The target is a DUF4440 domain-containing protein from Roseivirga.

Target sequence: MKYTFLFALISIFSACSSPVENIEQETKAILEASKAFSQAYMDKDLEKQMTYYTDDIVNIPGNRPMLIGKEAVANYWRQSGNAKVIAHKSTPSELEIIGNMAKDYGYYEGRSVRDGDTTSFRGHYLITWKKGDDGQWRMSADMWAGLND

Starting binder sequence: NDQQQIEFLLRRLRKYQGDDFDEDYWREYLEELFSDPEVRGYLPPSFFDQVEEAVENGDDGDDAEMNRLLDKYLFPPR

A model of the two together, with the target as the first chain:
């Protein structure tokens, strides 16, 4: 009984974490958002995929002009045609949280299928994240460039 | 000429995107790409050379090769 009560108090006190523990929690939340974005991308779930961007998102794909705002970004992903991404992940080299903003850069990799042909792709990314008033981390800028070949 | 290359790319993008193809969006983008030197400079000369060659050789190119060109330069995967 005494140790059971202590476990309950520890669980409650975990909700009142230190600034360092808050950074660790927010880092996990960003990584979970990044993973969920990858899953929506692989699922071709455009509506879900777009929920991981801020309203003022800027995408900066390699070899194209900037895509400003959710409409332009949604149009880009919608217009990617019949290719299906069957594997995707982003691996941060550094993720730094500064208030309600974060800098996240690293490497992405994936595989896609078009007309039965599988190709692998990889590249660098630089993402800025914003934590919204609803507590959700969303990408406010997403720049990438391919590495290969 | 630029207009022939734009019309060729619009036909290939229609094949590439199927029912999702937005001609007004792509026409505006391609007209800027071919006419504005700053926008043109986002793509390497080899892109424009391959498009020009495809136009000169007609519209019977390999769909897989054209789709790889579009993937690489107009729809870089993330």
């Amino acid at each position: 009984m005494k140790y059971t009560f202590l476990f309950a108090l520890i669980s409650i006190f975990s909700a009142c974490s230190s600034p360092v523990e808050n950074i660790e929690q927010e880092t996990k939340a960003i990584l979970e958002a990044s993973k969920a974005f990858s899953q929506a991308y692989m699922d071709k779930d455009l509506e879900k995929q777009m929920t991981y961007y801020t309203d003022d998102i800027v995408n900066i794909p390699g070899n194209r002009p900037m895509l400003i705002g959710k409409e332009a970004v949604a149009n880009y992903w919608r217009q990617s045609g019949n290719a299906k991404v069957i594997a995707h992940k982003s691996t941060p080299s550094e993720l730094e949280i500064i208030g309600n903003m974060a800098k996240d850069y690293g490497y992405y990799e994936g595989r896609s299928v078009r007309d039965g042909d599988t190709t692998s792709f990889r590249g660098h990314y630089l993402i800025t994240w914003k934590k919204g008033d609803d507590g959700q981390w969303r990408m406010s800028a997403d720049m990438w460039a391919g590495l290969n070949d | 000429n630029d207009q022939q290359q734009i019309e060729f790319l619009l036909r290939r993008l229609r094949k590439y995107q199927g029912d999702d193809f937005d001609e007004d969006y792509w026409r505006e983008y391609l007209e800027e790409l071919f006419s504005d030197p700053e926008v043109r400079g986002y793509l390497p000369p080899s892109f424009f050379d391959q498009v020009e060659e495809a136009v000169e050789n007609g519209d019977d190119g390999d769909d897989a090769e054209m789709n790889r060109l579009l993937d690489k330069y107009l729809f870089p995967p993330r």

All structures and binding changes described here are computed predictions, not measurements.

## Step 1: Positions 17, 75 and 77

Q17→E/F75→L/P77→G is predicted to diminish binding. No reliable pose emerges, so the new contacts are unknown. In the starting binder, Q17 hydrogen-bonds to the backbone of target Q79, F75 rests against target Q79 and S80, and P77 against target F121. A smaller side chain at 75 and a flexible glycine at 77 may loosen the binder's C-terminal tail. The starting design remains the incumbent.

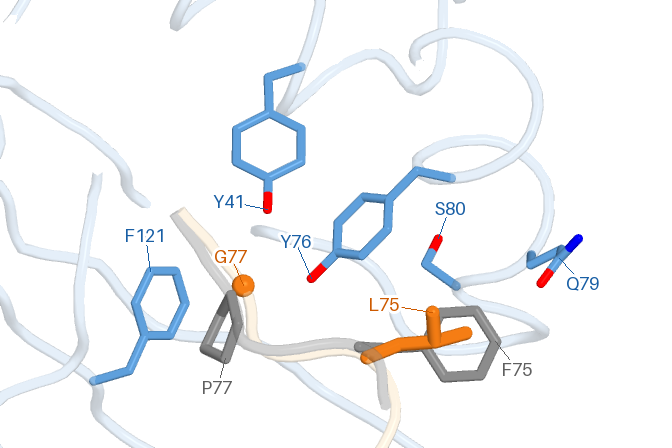
F75→L/P77→G near target Y76, Q79, S80 and F121, with old side chains gray, new ones orange and target residues blue. Throughout, dashed lines are the polar contacts of just the one model drawn; the text counts only contacts that most of the models share.

## Step 2: Positions 26 and 73

W26→T/Y73→H is predicted to boost binding greatly and becomes the incumbent. In binder helix 2, threonine gives up tryptophan's hydrogen bond and most of its contact with target Q79. In helix 5, H73 forms a backbone hydrogen bond to target N63, which tyrosine only grazed. A better seating of both helices may be responsible, but the mutations' contributions cannot be separated.

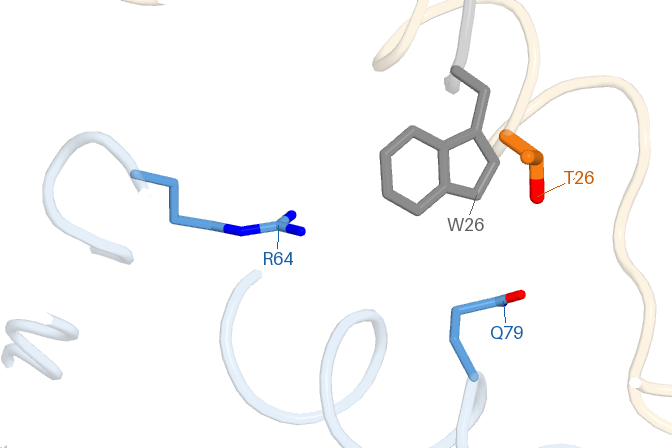
W26→T beside target R64 and Q79.

## Step 3: Positions 16, 29 and 78

Predicted binding diminishes with Y16→D/Y29→W/R78→S. D16 trades packing on target R114 for a salt bridge, and W29 spreads across target N63–P65. At the binder's C-terminus, however, serine loses arginine's salt bridge to target D142 and its contact with target W77, plausibly outweighing those additions.

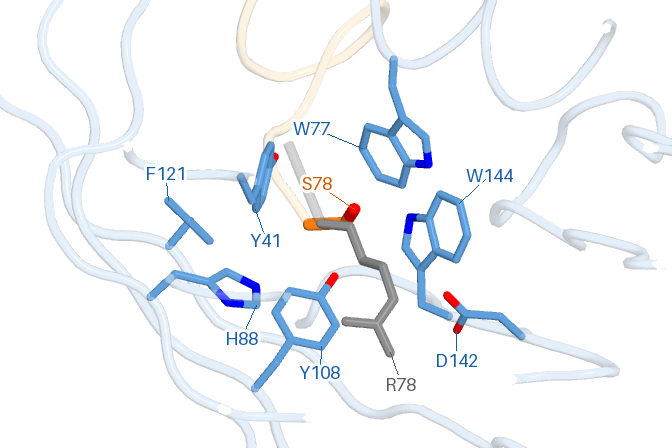
R78→S among target Y41, W77, H88, Y108, D142 and W144.

## Step 4: Positions 17 and 42

Q17→L/Y42→L is also predicted to diminish binding. In binder helix 1, leucine touches target Q79 and G81 but cannot make glutamine's hydrogen bond to the Q79 backbone. In helix 3, L42 keeps target N63 and R64 but misses P65. Either loss could matter in this background.

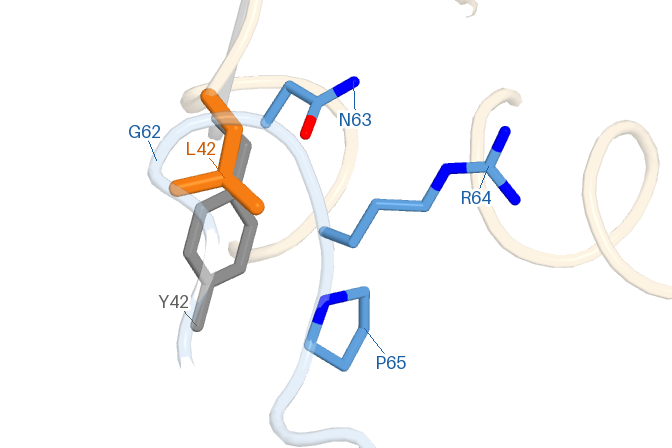
Y42→L against target G62–P65.

## Step 5: Positions 26 and 57

T26→W/N57→E is predicted to diminish binding sharply. Tryptophan regains contact with target Q79, while binder position 57 makes no lasting contact as either residue. Nearby, binder Q17, Y25 and Y29 shift partners, but the contacts do not clearly explain so large a drop.

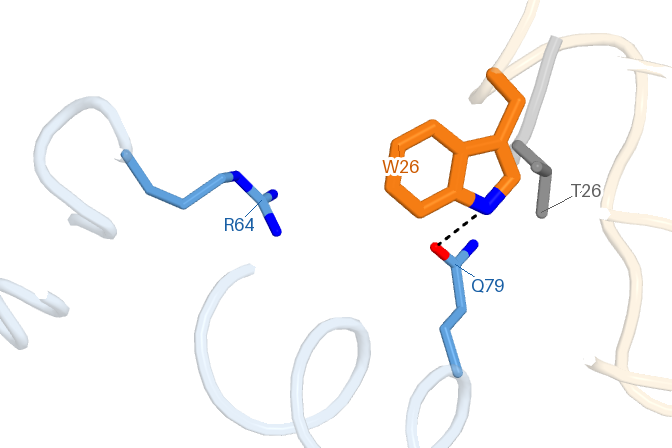
T26→W beside target R64 and Q79.

## Step 6: Positions 22 and 78

With D22→Q/R78→Y, predicted binding diminishes greatly. Binder loop position 22 stays peripheral. Y78 lies among the target's aromatic residues but replaces the salt bridge to target D142 with a hydrogen bond, and the pose shifts. The pocket appears to need positive charge as well as bulk.

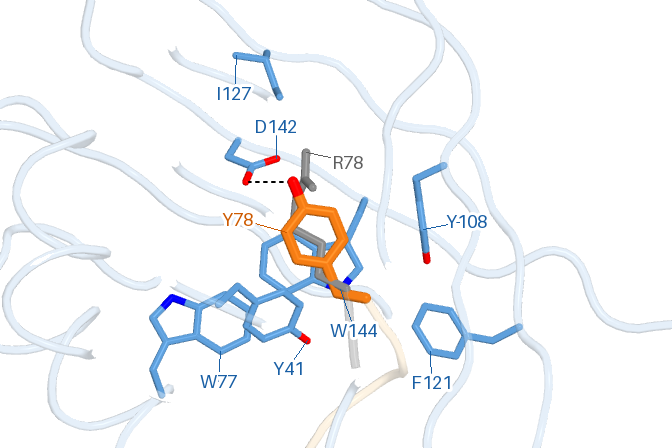
R78→Y among target Y41, W77, Y108, D142 and W144.

## Step 7: Positions 71 and 74

D71→E/L74→N is predicted to diminish binding severely. The model cannot place this variant with confidence. In the incumbent's helix 5, D71 forms a salt bridge with target R114, and the L74 backbone hydrogen-bonds to target R64. A longer acid or the loss of a helix-favoring leucine might disturb this arrangement.

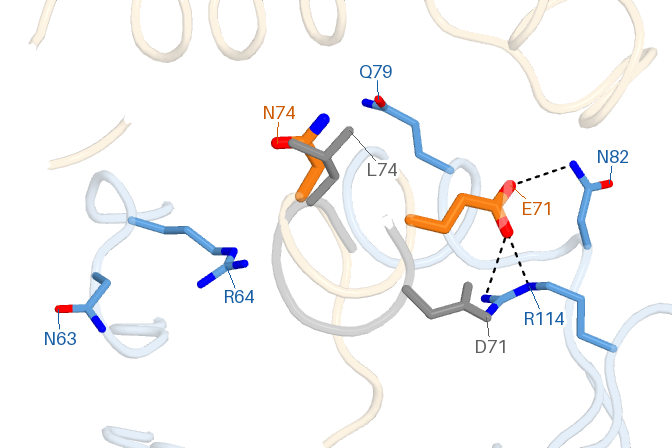
D71→E/L74→N near target N63, R64 and R114.

## Step 8: Positions 22 and 25

D22→N/Y25→F leaves predicted binding essentially unchanged, and the incumbent stays. N22 hydrogen-bonds to target N75, while F25 adds target L67, A72 and Y76 to tyrosine's contacts with N75 and Q79. These gains may be offset as binder V39 leaves target P65 and binder Y42 leaves target R64.

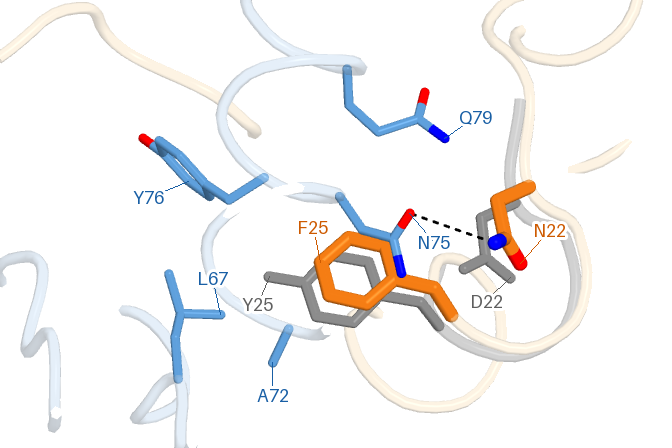
D22→N/Y25→F near target L67, A72, N75, Y76 and Q79, with the old binder overlaid on the new pose.

## Step 9: Positions 74 and 77

L74→G/P77→Q is predicted to diminish binding markedly. Q77 retains contact with target F121 and adds a hydrogen bond to target S112, but G74 loses the backbone bond to target R64. Binder V39 and Y42 also leave target P65. Replacing leucine and proline probably makes the end of helix 5 and the tail too flexible.

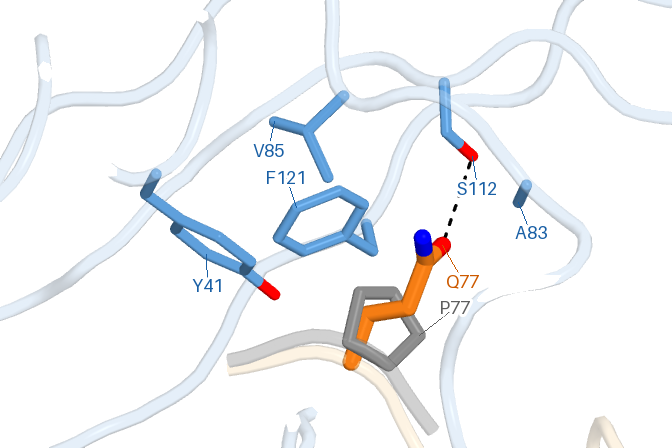
P77→Q near target S112 and F121.

## Step 10: Positions 17, 26 and 42

Q17→L/T26→W/Y42→L is predicted to boost binding, and all three mutations pass into the incumbent. L17 keeps contact with target G81 without glutamine's hydrogen bond, and L42 covers target N63–P65 as tyrosine did. W26 lies against target R64 and Q79 and hydrogen-bonds to the latter, which threonine scarcely reached. Only W26 distinguishes this variant from step 4, so it helps alongside these leucines. Steps 2 and 5 suggest that its value depends on context.

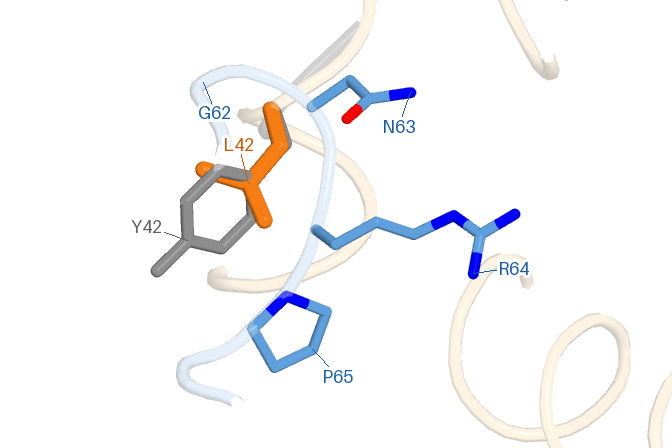
Y42→L against target G62–P65.

## Step 11: Positions 17 and 75

L17→F/F75→Q is predicted to diminish binding. F17 extends from target G81 to Q79 and S80, the stretch that binder F75 previously covered. Q75 instead hydrogen-bonds to target R64 and the backbone of target Y76 and Q79. These polar bonds, which must compete with water, may be a poor substitute for the ring's packing.

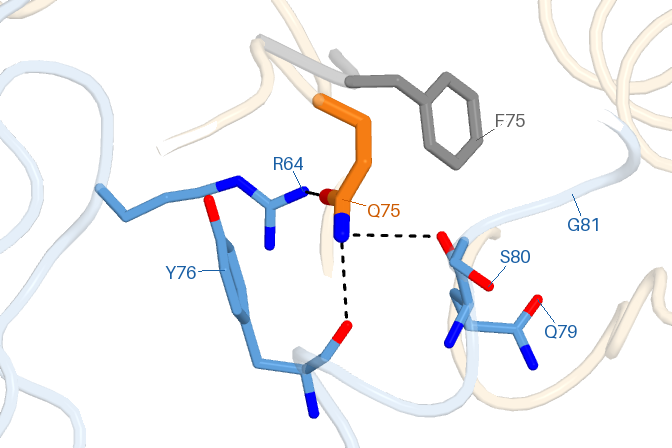
F75→Q near target R64, Y76 and Q79–G81.

## Step 12: Positions 26 and 78

For W26→Q/R78→Y, the prediction is greatly diminished binding. Q26 preserves the hydrogen bond to target Q79 but loses tryptophan's packing there and on target R64. Y78 again forfeits the salt bridge to target D142, reinforcing the inference from steps 3 and 6 that this charge pair matters.

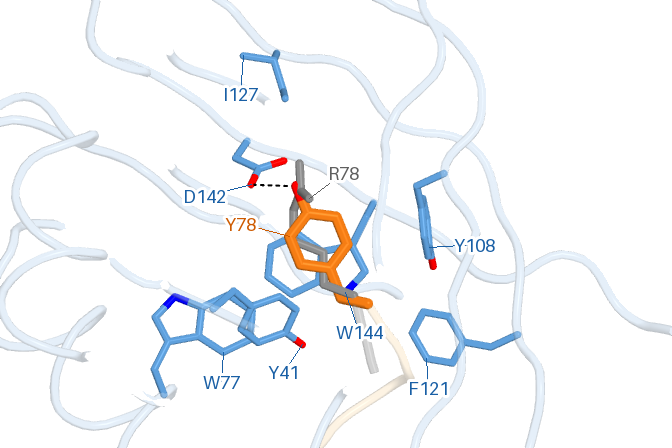
R78→Y among target Y41, W77, Y108, D142 and W144.

## Step 13: Positions 20 and 29

D20→T/Y29→E is predicted to diminish binding substantially. Binder loop residue 20 keeps its backbone hydrogen bond to target Q79, and E29 replaces tyrosine's packing on target R64 with a salt bridge. The contacts offer no clear cause, though an exposed ion pair may be worth less than aromatic cover.

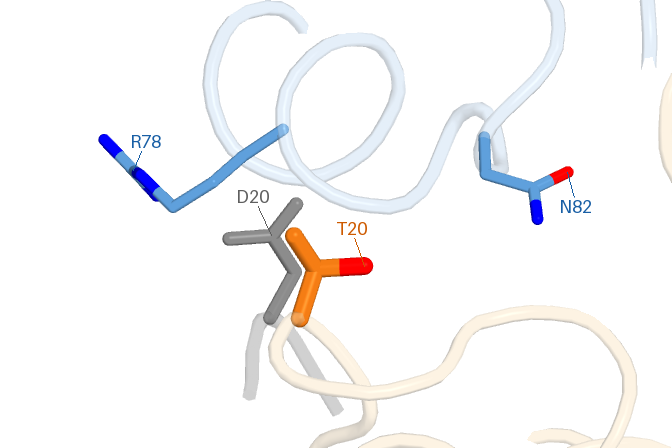
D20→T near target R78 and N82.

## Step 14: Positions 16 and 42

Predicted binding diminishes with Y16→S/L42→Q. Serine only brushes target G81, N82 and R114, where tyrosine packed and made a backbone hydrogen bond. Q42 likewise loses leucine's close fit on target N63–P65. Both sites seem to prefer larger or less polar side chains.

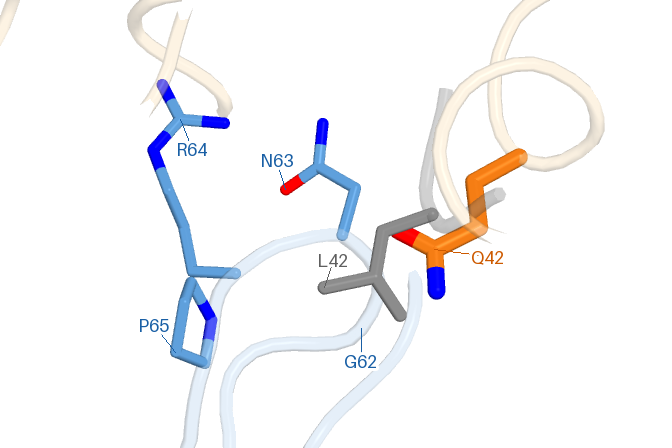
L42→Q beside target G62–P65.

## Step 15: Positions 42 and 66

L42→F/M66→F is predicted to boost binding and becomes the incumbent. F42 contacts the same target residues as leucine, N63–P65, and its flat ring may cover this loop better. Position 66 in binder helix 5 has no stable target contact before or after, but an indirect contribution through the fold cannot be excluded.

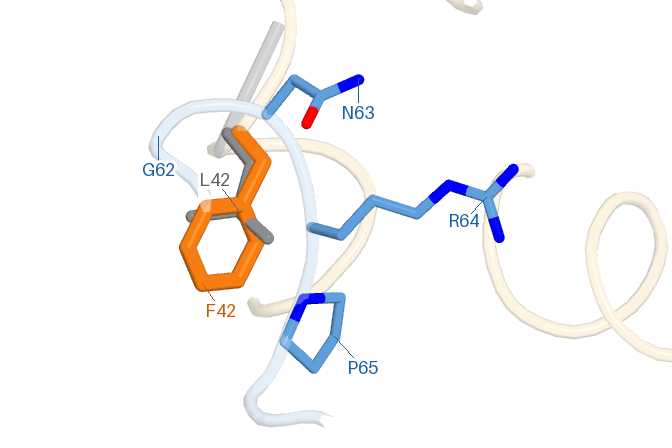
L42→F against target G62–P65.

## Step 16: Positions 29 and 75

Y29→W/F75→A is predicted to diminish binding. W29 rests on target R64 just as tyrosine did, whereas A75 retains only S80 of the target's Q79–G81 stretch. The missing phenyl ring is the likelier cause, consistent with steps 1 and 11.

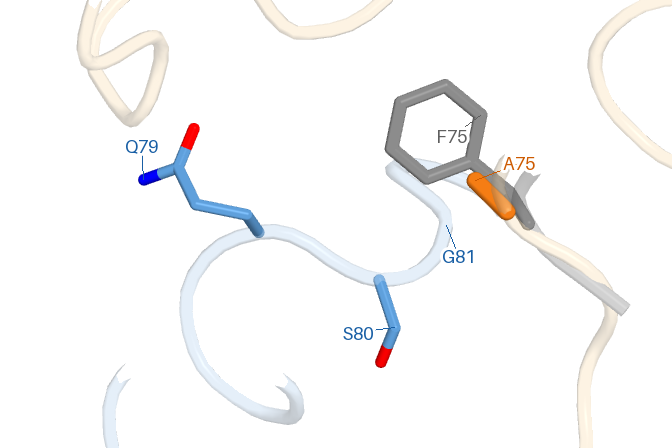
F75→A beside target Q79, S80 and G81.

## Step 17: Positions 16 and 42

Y16→Q/F42→N is predicted to diminish binding strongly. Q16 hydrogen-bonds to target R114 but loses tyrosine's packing and its backbone bond to target N82. N42 touches target N63 alone, leaving R64 and P65. As in step 14, polar replacements appear unable to supply the lost surface.

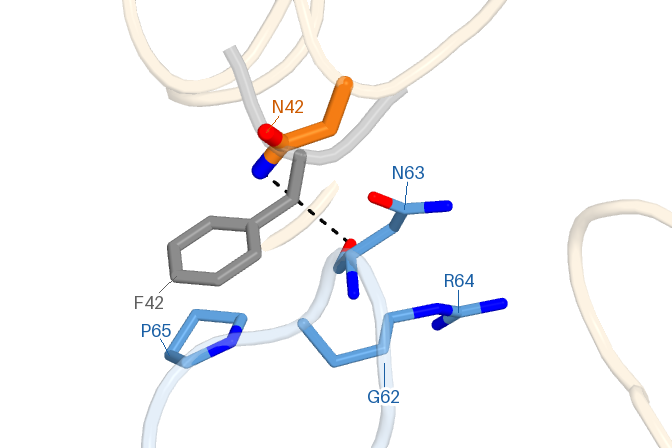
F42→N beside target G62–P65.

## The resulting design

The best design overall is the incumbent from step 15. It carries Q17→L/Y42→F/M66→F/Y73→H, with W26 restored, and is predicted to bind far better than the start, with a confidently modelled interface.

Final binder sequence: NDQQQIEFLLRRLRKYLGDDFDEDYWREYLEELFSDPEVRGFLPPSFFDQVEEAVENGDDGDDAEFNRLLDKHLFPPR

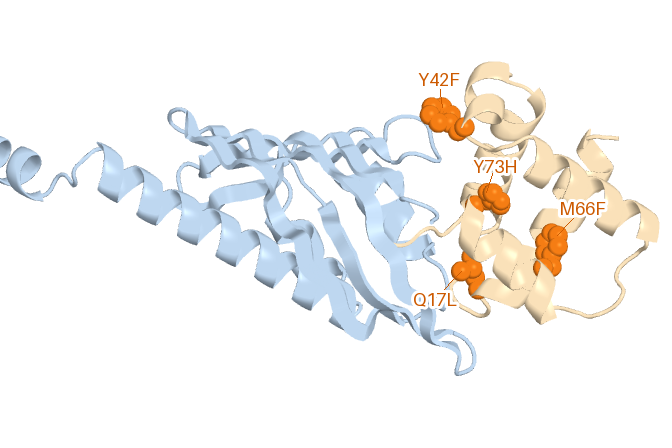
The final complex, with the target pale blue, the binder pale orange and side chains that differ from the start as orange spheres.

## What the target asks of a binder

Because mutations were tested in groups, most preferences for single positions are inferences. The predictions favor a C-terminal arginine, binder R78, which pairs with target D142 amid target F37, Y41, W77 and W144. They also favor keeping the approach to it intact: binder D71 opposite target R114, H73 with its backbone bonded to target N63, L74, and prolines at 76 and 77.

Around this anchor, the predictions favor aromatic side chains lying against the target's loops. Binder F75 covers target Q79–G81, Y16 covers target G81 and R114, Y29 covers target R64, and F42 covers target N63–P65, where tyrosine and leucine also serve. Binder W26 suits target Q79 in some backgrounds, and position 25 accepts tyrosine or phenylalanine.

The predictions disfavor removing the charge at 78, introducing glycine at 74 or 77, and placing small or polar residues at 16, 42 or 75. In these models, an added hydrogen bond or salt bridge seldom compensates for lost packing.